User: What surface of the target does this antibody Fv cover? The target is a DUF3081 domain-containing protein.

Target sequence: MKHTLLRIANELNELILHSDARIECQFARHNDETFTVYLLHFDDRYELCISHLSISTNYSDEEAQEIYEQMKRVIAGEELINE

Starting Fv: VH: EVQLVESGGGLVQPGGSLRLSCAASGFTSNNYVMHWVRQAPGKGLEWVASINLGDLITYYADSVKGRFTISADTSKNTAYLQMNSLRAEDTAVYYCARTRARPVPKTTDPGNYWGQGTLVTVSS VL: DIQMTQSPSSLSASVGDRVTITCRASQSLATDLAWYQQKPGKAPKLLIYSATRLASGVPSRFSGSRSGTDFTLTISSLQPEDFATYYCQQYDYLSARLTFGQGTKVEIK

Here is the predicted structure of the unmutated complex.
């Protein structure tokens, strides 16, 4: 999962470079074994003008892929982050 | 309608252990975080621990690290607090609470819910 | 380290008074701030979320405001049922931490 997460983070940064959306990507260590990639989306339609999606090393490959596809749609401006 | 019900409180001797449960009704999912918050007699609210129900990452206050373990069984909509090496200063009412894991588009539902609490008394 | 400084620790007021309670964060917030009311023997009750938004069923005499890292809970005309302890609470969505102010006890004069 760590290698998959790194690949996702790099791909997100490339997508962000070509997007008009207000997006930040963060790669964070929680402890020696747990890493998380955050996608922060700044938009006035959110309650706090910001929301986020995350993928953790604790996720299965299937869960990670689903969230990554959602992240791509948010970066492309196709949707907001919803529950 | 979301309801949170704590259980497992009681009287325990110093150095003992106790396990609290927080059963949630309604739709509790990987979009939420479960928390334990305690209140010692005559004192304010103190955060104890949190667990993100999506990635199961846990967070602890410094006062309980190494002694307490938060966990969850998402299939049962239940969070747990395992309390080991209990001390007199751990005496408190323990509340569970649920918050959203992330901000959402503007809504009238705040997403914050609390249980009614369970009393833990650590005394010889 | 996120710390909440709440003031005053207690106050005495009469029914009908305007009451103001303040909470200051040690850092700029891009996170949820909430205000809670607690009566003896009861769980905290949510009054305000997102710094300024009234929770469902909360009377309109309660309001919240923000200026930078300063947050204010105002009760425009104190009622007998408002005598309680009030807490501010910060929730950081990225670290999943809750931080509480030390509380303000509002007593009847």
């Amino acid at each position: 999962m760590k290698h998959t997460l790194l690949r996702i983070a790099n791909e997100l940064n490339e997508l962000i470079l070509h997007s008009d959306a207000r997006i930040e990507c963060q790669f964070a260590r929680h402890n020696d074994e747990t890493f998380t990639v955050y996608l922060l989306h700044f938009d006035d339609r959110y309650e706090l003008c910001i929301s986020h999606l995350s993928i953790s090393t604790n996720y299965s490959d299937e869960e990670a892929q689903e969230i990554y596809e959602q992240m791509k749609r948010v970066i492309a401006g196709e949707e907001l982050i919803n529950e | 309608e979301v309801q949170l019900v704590e259980s497992g409180g009681g009287l325990v001797q110093p150095g003992g252990s106790l396990r609290l449960s927080c059963a949630a009704s309604g739709f509790t999912s990987n979009n939420y975080v479960m928390h334990w918050v305690r209140q010692a007699p005559g004192k304010g609210l103190e955060w104890v621990a949190s667990i993100n129900l999506g990635d199961l990452i846990t967070y602890y206050a410094d006062s309980v690290k190494g002694r307490f373990t938060i966990s969850a069984d998402t299939s049962k909509n239940t969070a747990y607090l395992q309390m080991n090496s209990l001390r007199a200063e751990d005496t408190a009412v323990y509340y569970c609470a649920r918050t959203r894991a992330r901000p959402v588009p503007k809504t009238t539902d705040p997403g914050n819910y609390w249980g009614q609490g369970t009393l833990v008394t650590v005394s010889s | 380290d996120i710390q909440m400084t709440q003031s005053p620790s207690s106050l005495s007021a009469s029914v009908g008074d305007r009451v103001t309670i303040t909470c200051r964060a040690s850092q700029s917030l891009a996170t949820d701030l909430a205000w809670y009311q607690q009566k003896p023997g009861k769980a905290p009750k949510l009054l305000i979320y997102s710094a300024t938004r009234l929770a469902s069923g909360v009377p309109s005499r309660f309001s919240g405001s923000r200026s930078g890292t300063d947050f204010t809970l105002t009760i425009s005309s104190l009622q007998p049922e408002d005598f309680a302890t009030y807490y501010c609470q910060q929730y950081d969505y990225l670290s999943a931490r809750l931080t509480f102010g030390q509380g303000t006890k509002v007593e009847i004069k």

Model: It covers several strands and their neighboring loops, a surface mixing hydrophobic, histidine and acidic side chains. All structures and binding outcomes here are computed, not measured.

Binder residues carry HC or LC for the heavy or light chain, and unprefixed residues are the target's. Numbering is sequential along each chain, not by an antibody scheme. Each trial is compared with the parent sequence, the best design so far.

User: What does HC Y59F + HC K106E + LC Y49P do?

Model: It ranks far worse, and no reliable pose emerges. In the parent sequence, HC K106 lies against Y46 and E47, while the two tyrosines only graze the target. Glutamate may repel E47, and proline may distort the light-chain framework, but the effects cannot be separated.

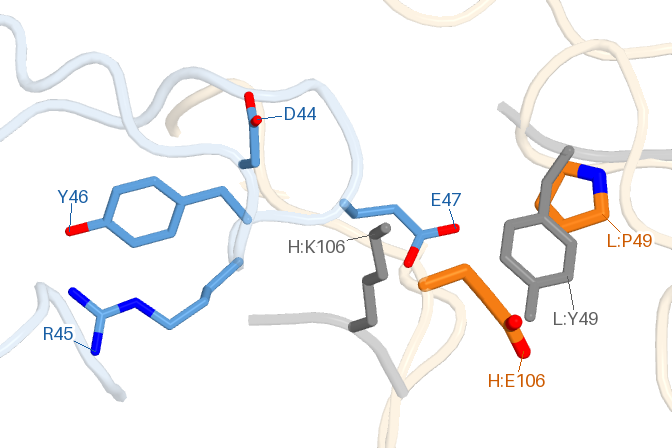
HC K106E + LC Y49P overlaid on the parent pose near D44, R45, Y46 and E47, with old side chains gray, new ones orange and target residues blue. Here and below, any dashes link polar atoms that lie close in one sampled model; only those that persist from model to model count as bonds in the text.

User: How about HC G54K?

Model: The calculation favors it. Glycine in CDR-H2 hardly reaches target Y59, whereas lysine rests against that ring and forms a salt bridge with E63. A long hydrocarbon stem with a positive tip plausibly suits both neighbors. The substitution joins the parent sequence.

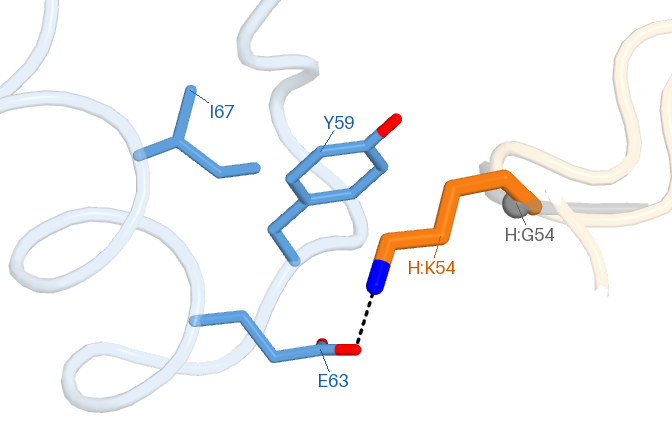
HC G54K beside target Y59, E63 and I67.

User: And HC S29G + LC L94Y?

Model: This is a predicted loss. LC L94 sits against Y38 and H52, while tyrosine instead hydrogen-bonds to Q26. Glycine gives up a faint contact with E83. Leucine may fit the aromatic patch better, though either substitution could be responsible.

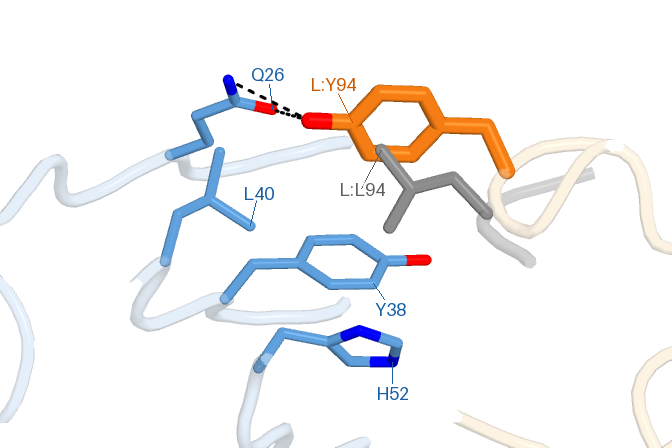
LC L94Y with target Q26, Y38, L40 and H52.

User: What happens with HC R100H?

Model: It ranks worse. The CDR-H3 arginine forms a salt bridge with E83, but the shorter, mostly neutral histidine finds no lasting contact. Backbone hydrogen bonds to H52 and E47 also disappear, suggesting that arginine helps position the loop.

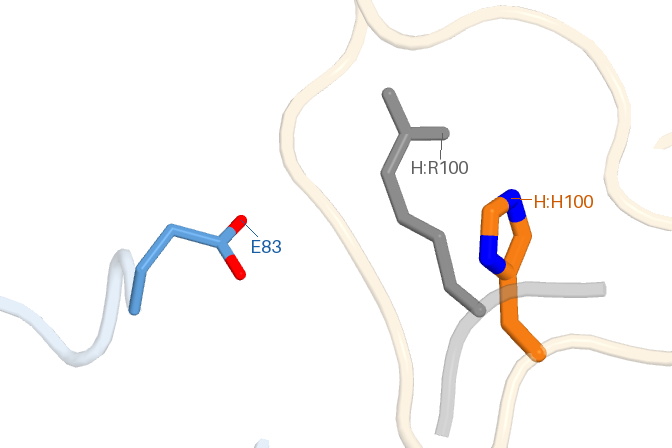
HC R100H near target E83.

User: What about HC P105E + LC S50Y + LC Y93F?

Model: Together they give a predicted gain, and all three enter the parent sequence. HC E105 keeps proline's contact with Y46, drops L80 and hydrogen-bonds to the E47 backbone, despite the nearby like charge. LC Y50 trades serine's hydrogen bond to E47 for packing against E47 and L48, and LC F93 stays on L48. Fuller coverage of this target loop may outweigh the repulsion, but no single substitution can take the credit.

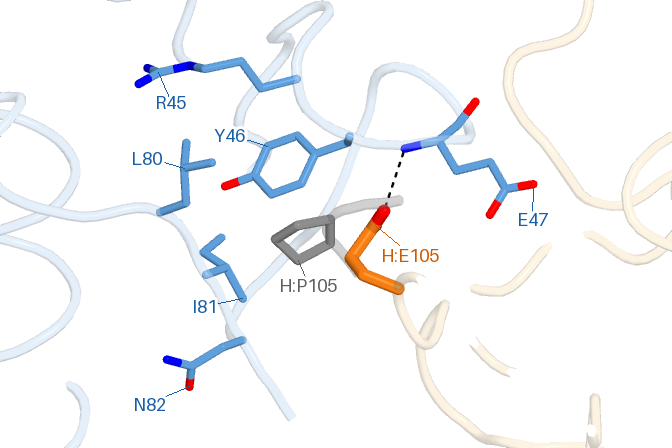
HC P105E near target Y46, E47 and L80.

User: How does HC A101P + HC P103I + HC E105Y fare?

Model: The calculation disfavors it. HC P101 only brushes H52, as alanine does, and HC I103 keeps L48 while adding a backbone hydrogen bond to S51. Tyrosine lies against Y46 and L80 but lacks the bond to the E47 backbone. That loss, or relocating a proline within CDR-H3, may be the cost.

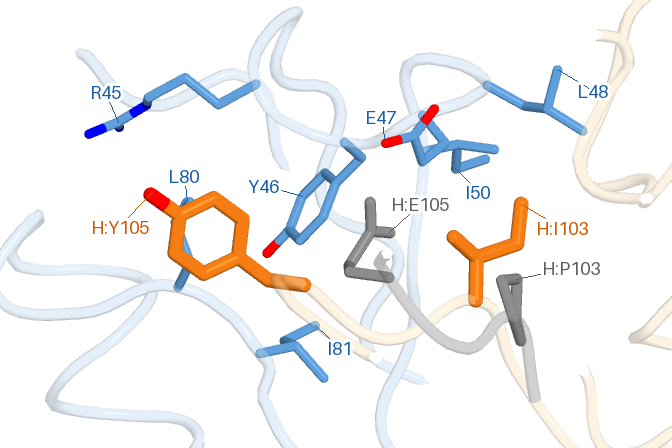
HC E105Y + HC P103I with target Y46, E47, L48 and L80.

User: And HC K54V + HC I57L + LC L94Y?

Model: The predicted loss is large, with no dependable pose to inspect. In the parent sequence these positions contact target Y59 and E63, H30 and T34, and Y38, L40 and H52, respectively. Valine cannot keep the E63 salt bridge, which may contribute.

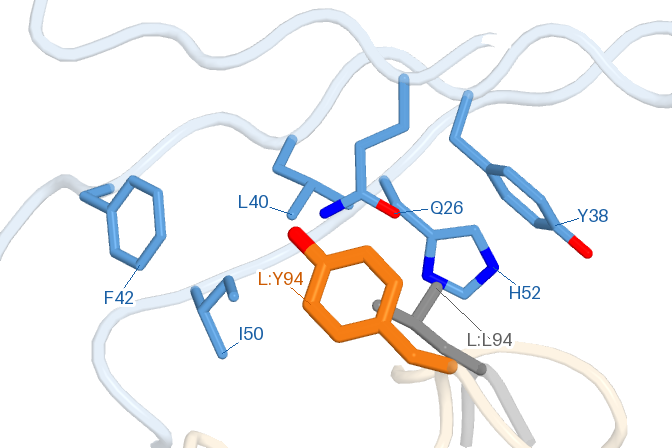
LC L94Y overlaid on the parent pose near target Y38, L40 and H52.

User: What comes of HC R102K + LC R53I?

Model: The pair ranks worse. HC R102 lies against H52 and I81, whereas lysine shifts to E83. LC I53 still touches E47 but cannot form arginine's salt bridge. Arginine's flat head may matter at the first site and its charge at the second.

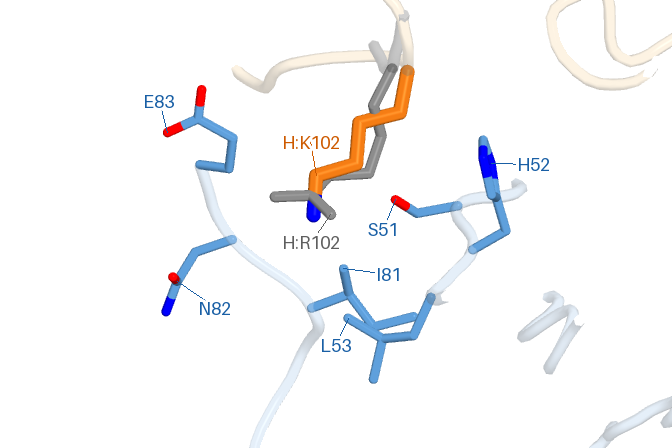
HC R102K with target H52, I81 and E83.

User: How about HC A101N + LC L29R?

Model: It ranks far better, and both substitutions pass into the parent sequence. HC N101 turns a marginal contact with H52 into a hydrogen bond through its own backbone. LC R29 skims F42 and I50, where leucine has no stable contact. Nearby, LC T31 gains packing and a hydrogen bond with L48, and HC Y59 settles against H30. The benefit may therefore be largely indirect, through how the loops sit.

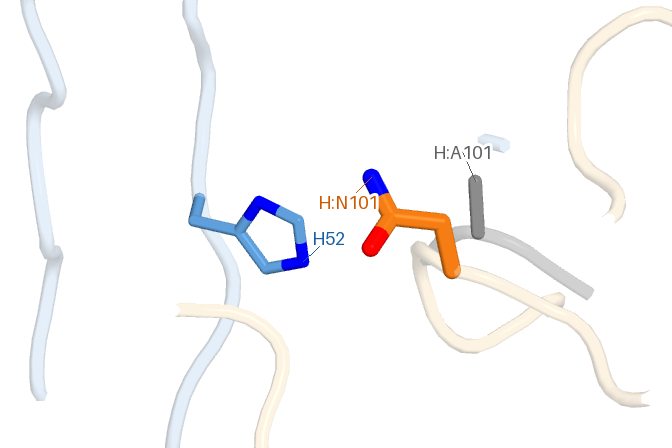
HC A101N beside target H52.

User: What does HC P103E + HC V104L + LC Y50R do?

Model: It is disfavored. LC R50 keeps L48 and adds a salt bridge with E47, but HC E103 nearly loses proline's contact with L48, and HC L104 leaves E83. The neighboring HC N101 and HC R102 lose contacts with H52. Disturbing CDR-H3 seems to cost more than the new charge pair returns.

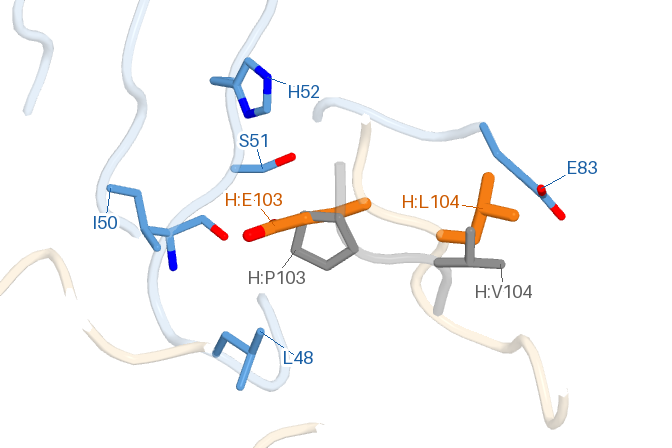
HC P103E + HC V104L near target L48, H52 and E83.

User: And HC E105A + LC Y50F + LC L94E?

Model: This trial ranks far worse. Alanine loses the bond to the E47 backbone, and LC F50 moves from L48 to E47. LC E94 leaves Y38 and L40 for a hydrogen bond with Q26. LC T31 also lets go of L48, so reduced hydrophobic packing is a plausible cause.

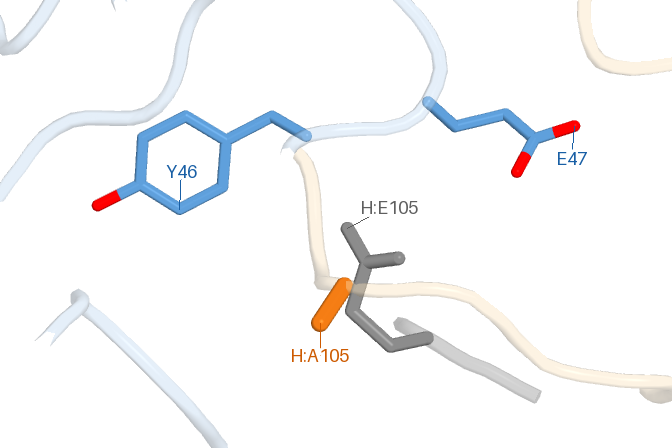
HC E105A beside target Y46 and E47.

User: What about LC Y50L + LC T52E?

Model: The calculation strongly disfavors it. Leucine still reaches L48 and adds E47, while glutamate loses threonine's slight contact with E47. These small changes explain little. Elsewhere LC T31 loses L48, which may matter, as may adding an acid near E47.

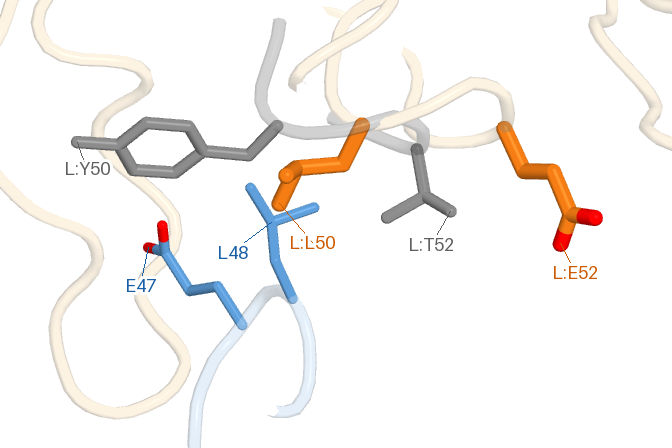
LC Y50L + LC T52E with target E47 and L48.

User: How does LC F93E fare?

Model: It brings a large predicted loss. In the current parent sequence, this CDR-L3 ring nestles against L40, I50 and H52, but glutamate manages only a glancing contact with H52. As a lone substitution, it is good evidence that this patch prefers a hydrophobic side chain to an acid.

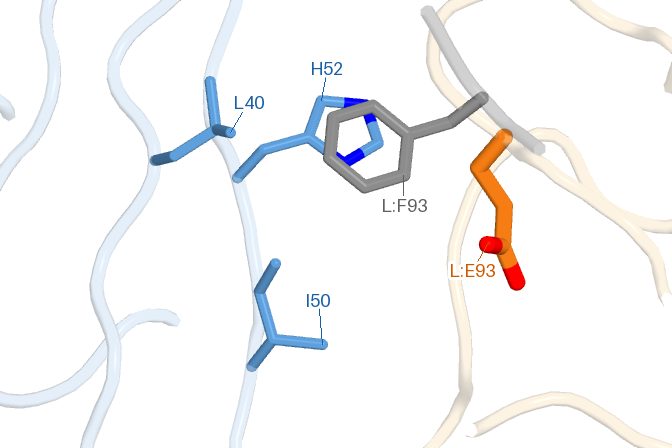
LC F93E with target L40, I50 and H52.

User: And HC N101A + HC T108D?

Model: That ranks worse. Restoring alanine removes the backbone hydrogen bond to H52, and HC position 108 has no steady contact either way. Asparagine may help shape the loop, although an effect of the aspartate cannot be excluded.

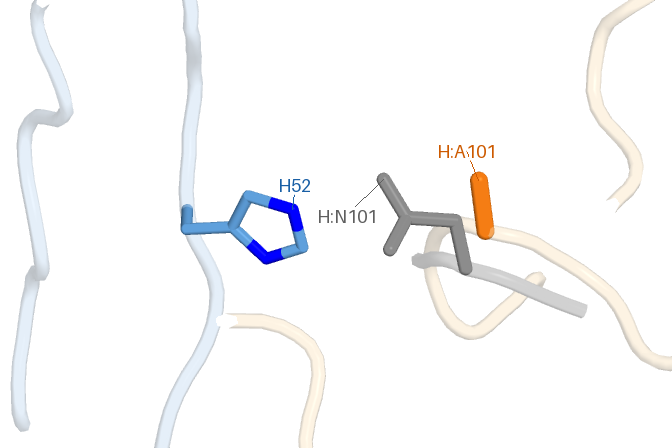
HC N101A beside target H52.

User: What happens with LC T31I?

Model: A predicted loss results. Threonine both touches L48 and hydrogen-bonds to its backbone, while isoleucine scarcely reaches it. A small side chain with a hydroxyl appears more useful here than extra hydrophobic bulk.

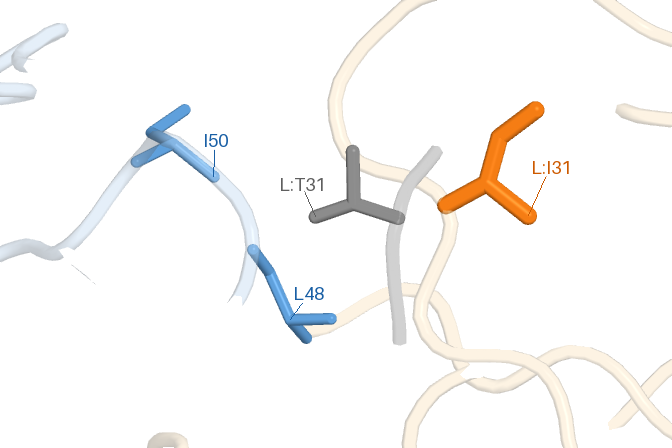
LC T31I near target L48 and I50.

User: How about LC R29D?

Model: It is strongly disfavored. Arginine only skims F42 and I50, and aspartate still grazes I50, so direct contacts do not explain the size. Heavy-chain contacts with S56, H30 and H52 are lost, hinting that negative charge here shifts the Fv on this acidic target.

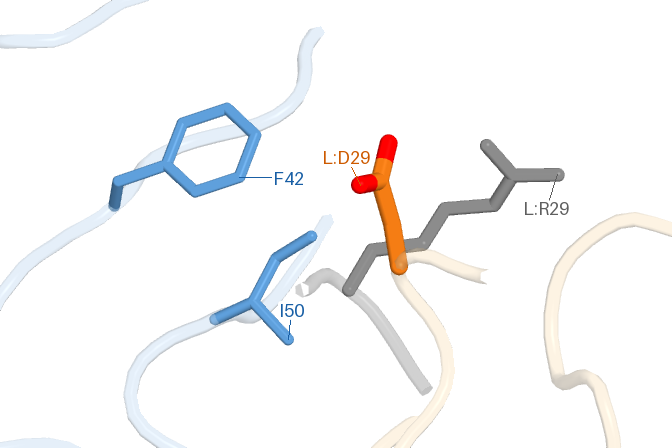
LC R29D near target F42 and I50.

User: What comes of HC K54W + HC Y59V + HC P103N?

Model: The combination ranks far worse. Tryptophan stays against target Y59 but forfeits the E63 salt bridge, valine loses H30, and asparagine exchanges packing on L48 for a hydrogen bond to H52. New contacts from HC K106 to H52 and I81 apparently do not compensate.

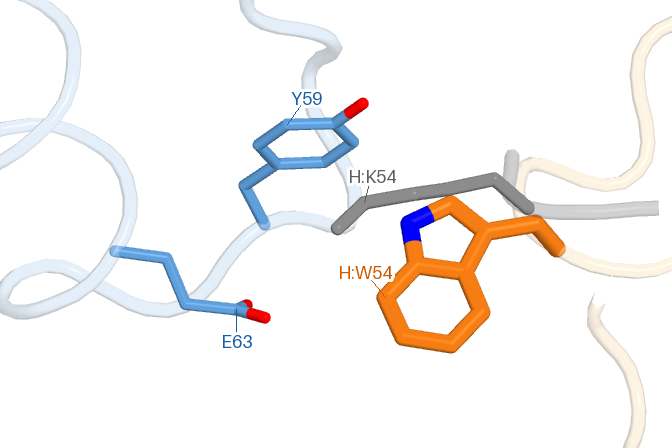
HC K54W beside target Y59 and E63.

User: And HC N101A + HC E105L + LC Y50S?

Model: The predicted loss is large. Alanine drops the backbone bond to H52, leucine swaps the bond to the E47 backbone for contact with Y46 and N82, and serine binds E47 in place of tyrosine's packing on L48. LC T31 also loses its hydrogen bond. Several losses probably add up.

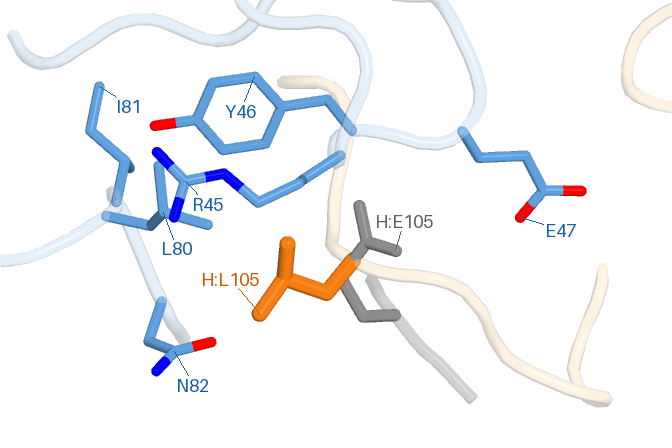
HC E105L near target Y46, E47 and N82.

User: Which design ranks best overall?

Model: The one carrying HC G54K + HC A101N + HC P105E + LC L29R + LC S50Y + LC Y93F. It ranks far better than the start, with a confidently predicted interface.

Final Fv: VH: EVQLVESGGGLVQPGGSLRLSCAASGFTSNNYVMHWVRQAPGKGLEWVASINLKDLITYYADSVKGRFTISADTSKNTAYLQMNSLRAEDTAVYYCARTRNRPVEKTTDPGNYWGQGTLVTVSS VL: DIQMTQSPSSLSASVGDRVTITCRASQSRATDLAWYQQKPGKAPKLLIYYATRLASGVPSRFSGSRSGTDFTLTISSLQPEDFATYYCQQYDFLSARLTFGQGTKVEIK

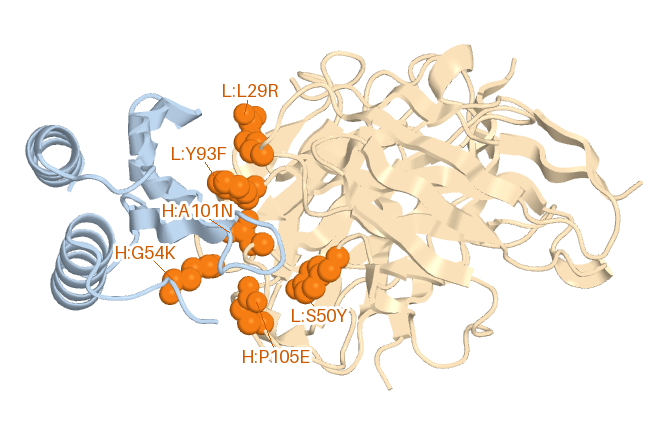
The whole final complex, with the target pale blue, the binder pale orange and side chains that differ from the start as orange spheres.

User: What does this target want from a binder?

Model: The predictions favor hydrophobic side chains over the strands: LC F93 on L40, I50 and H52, and LC L94 on Y38 and L40. They also favor surrounding L48 with HC P103, LC Y50 and the small, hydrogen-bonding LC T31.

Positive side chains suit the acids, with HC K54 at E63 and LC R53 at E47. Arginine is also preferred to the alternatives tried alone at HC 100 and LC 29, though neither is a main contact in the final model. HC N101 and HC R102 supply hydrogen bonds at H52, and HC E105 at E47, but their support comes only from combined substitutions.

The predictions argue against acids at LC 93 and LC 29, against isoleucine at LC 31 and, less certainly, against trading established packing for an isolated hydrogen bond or salt bridge.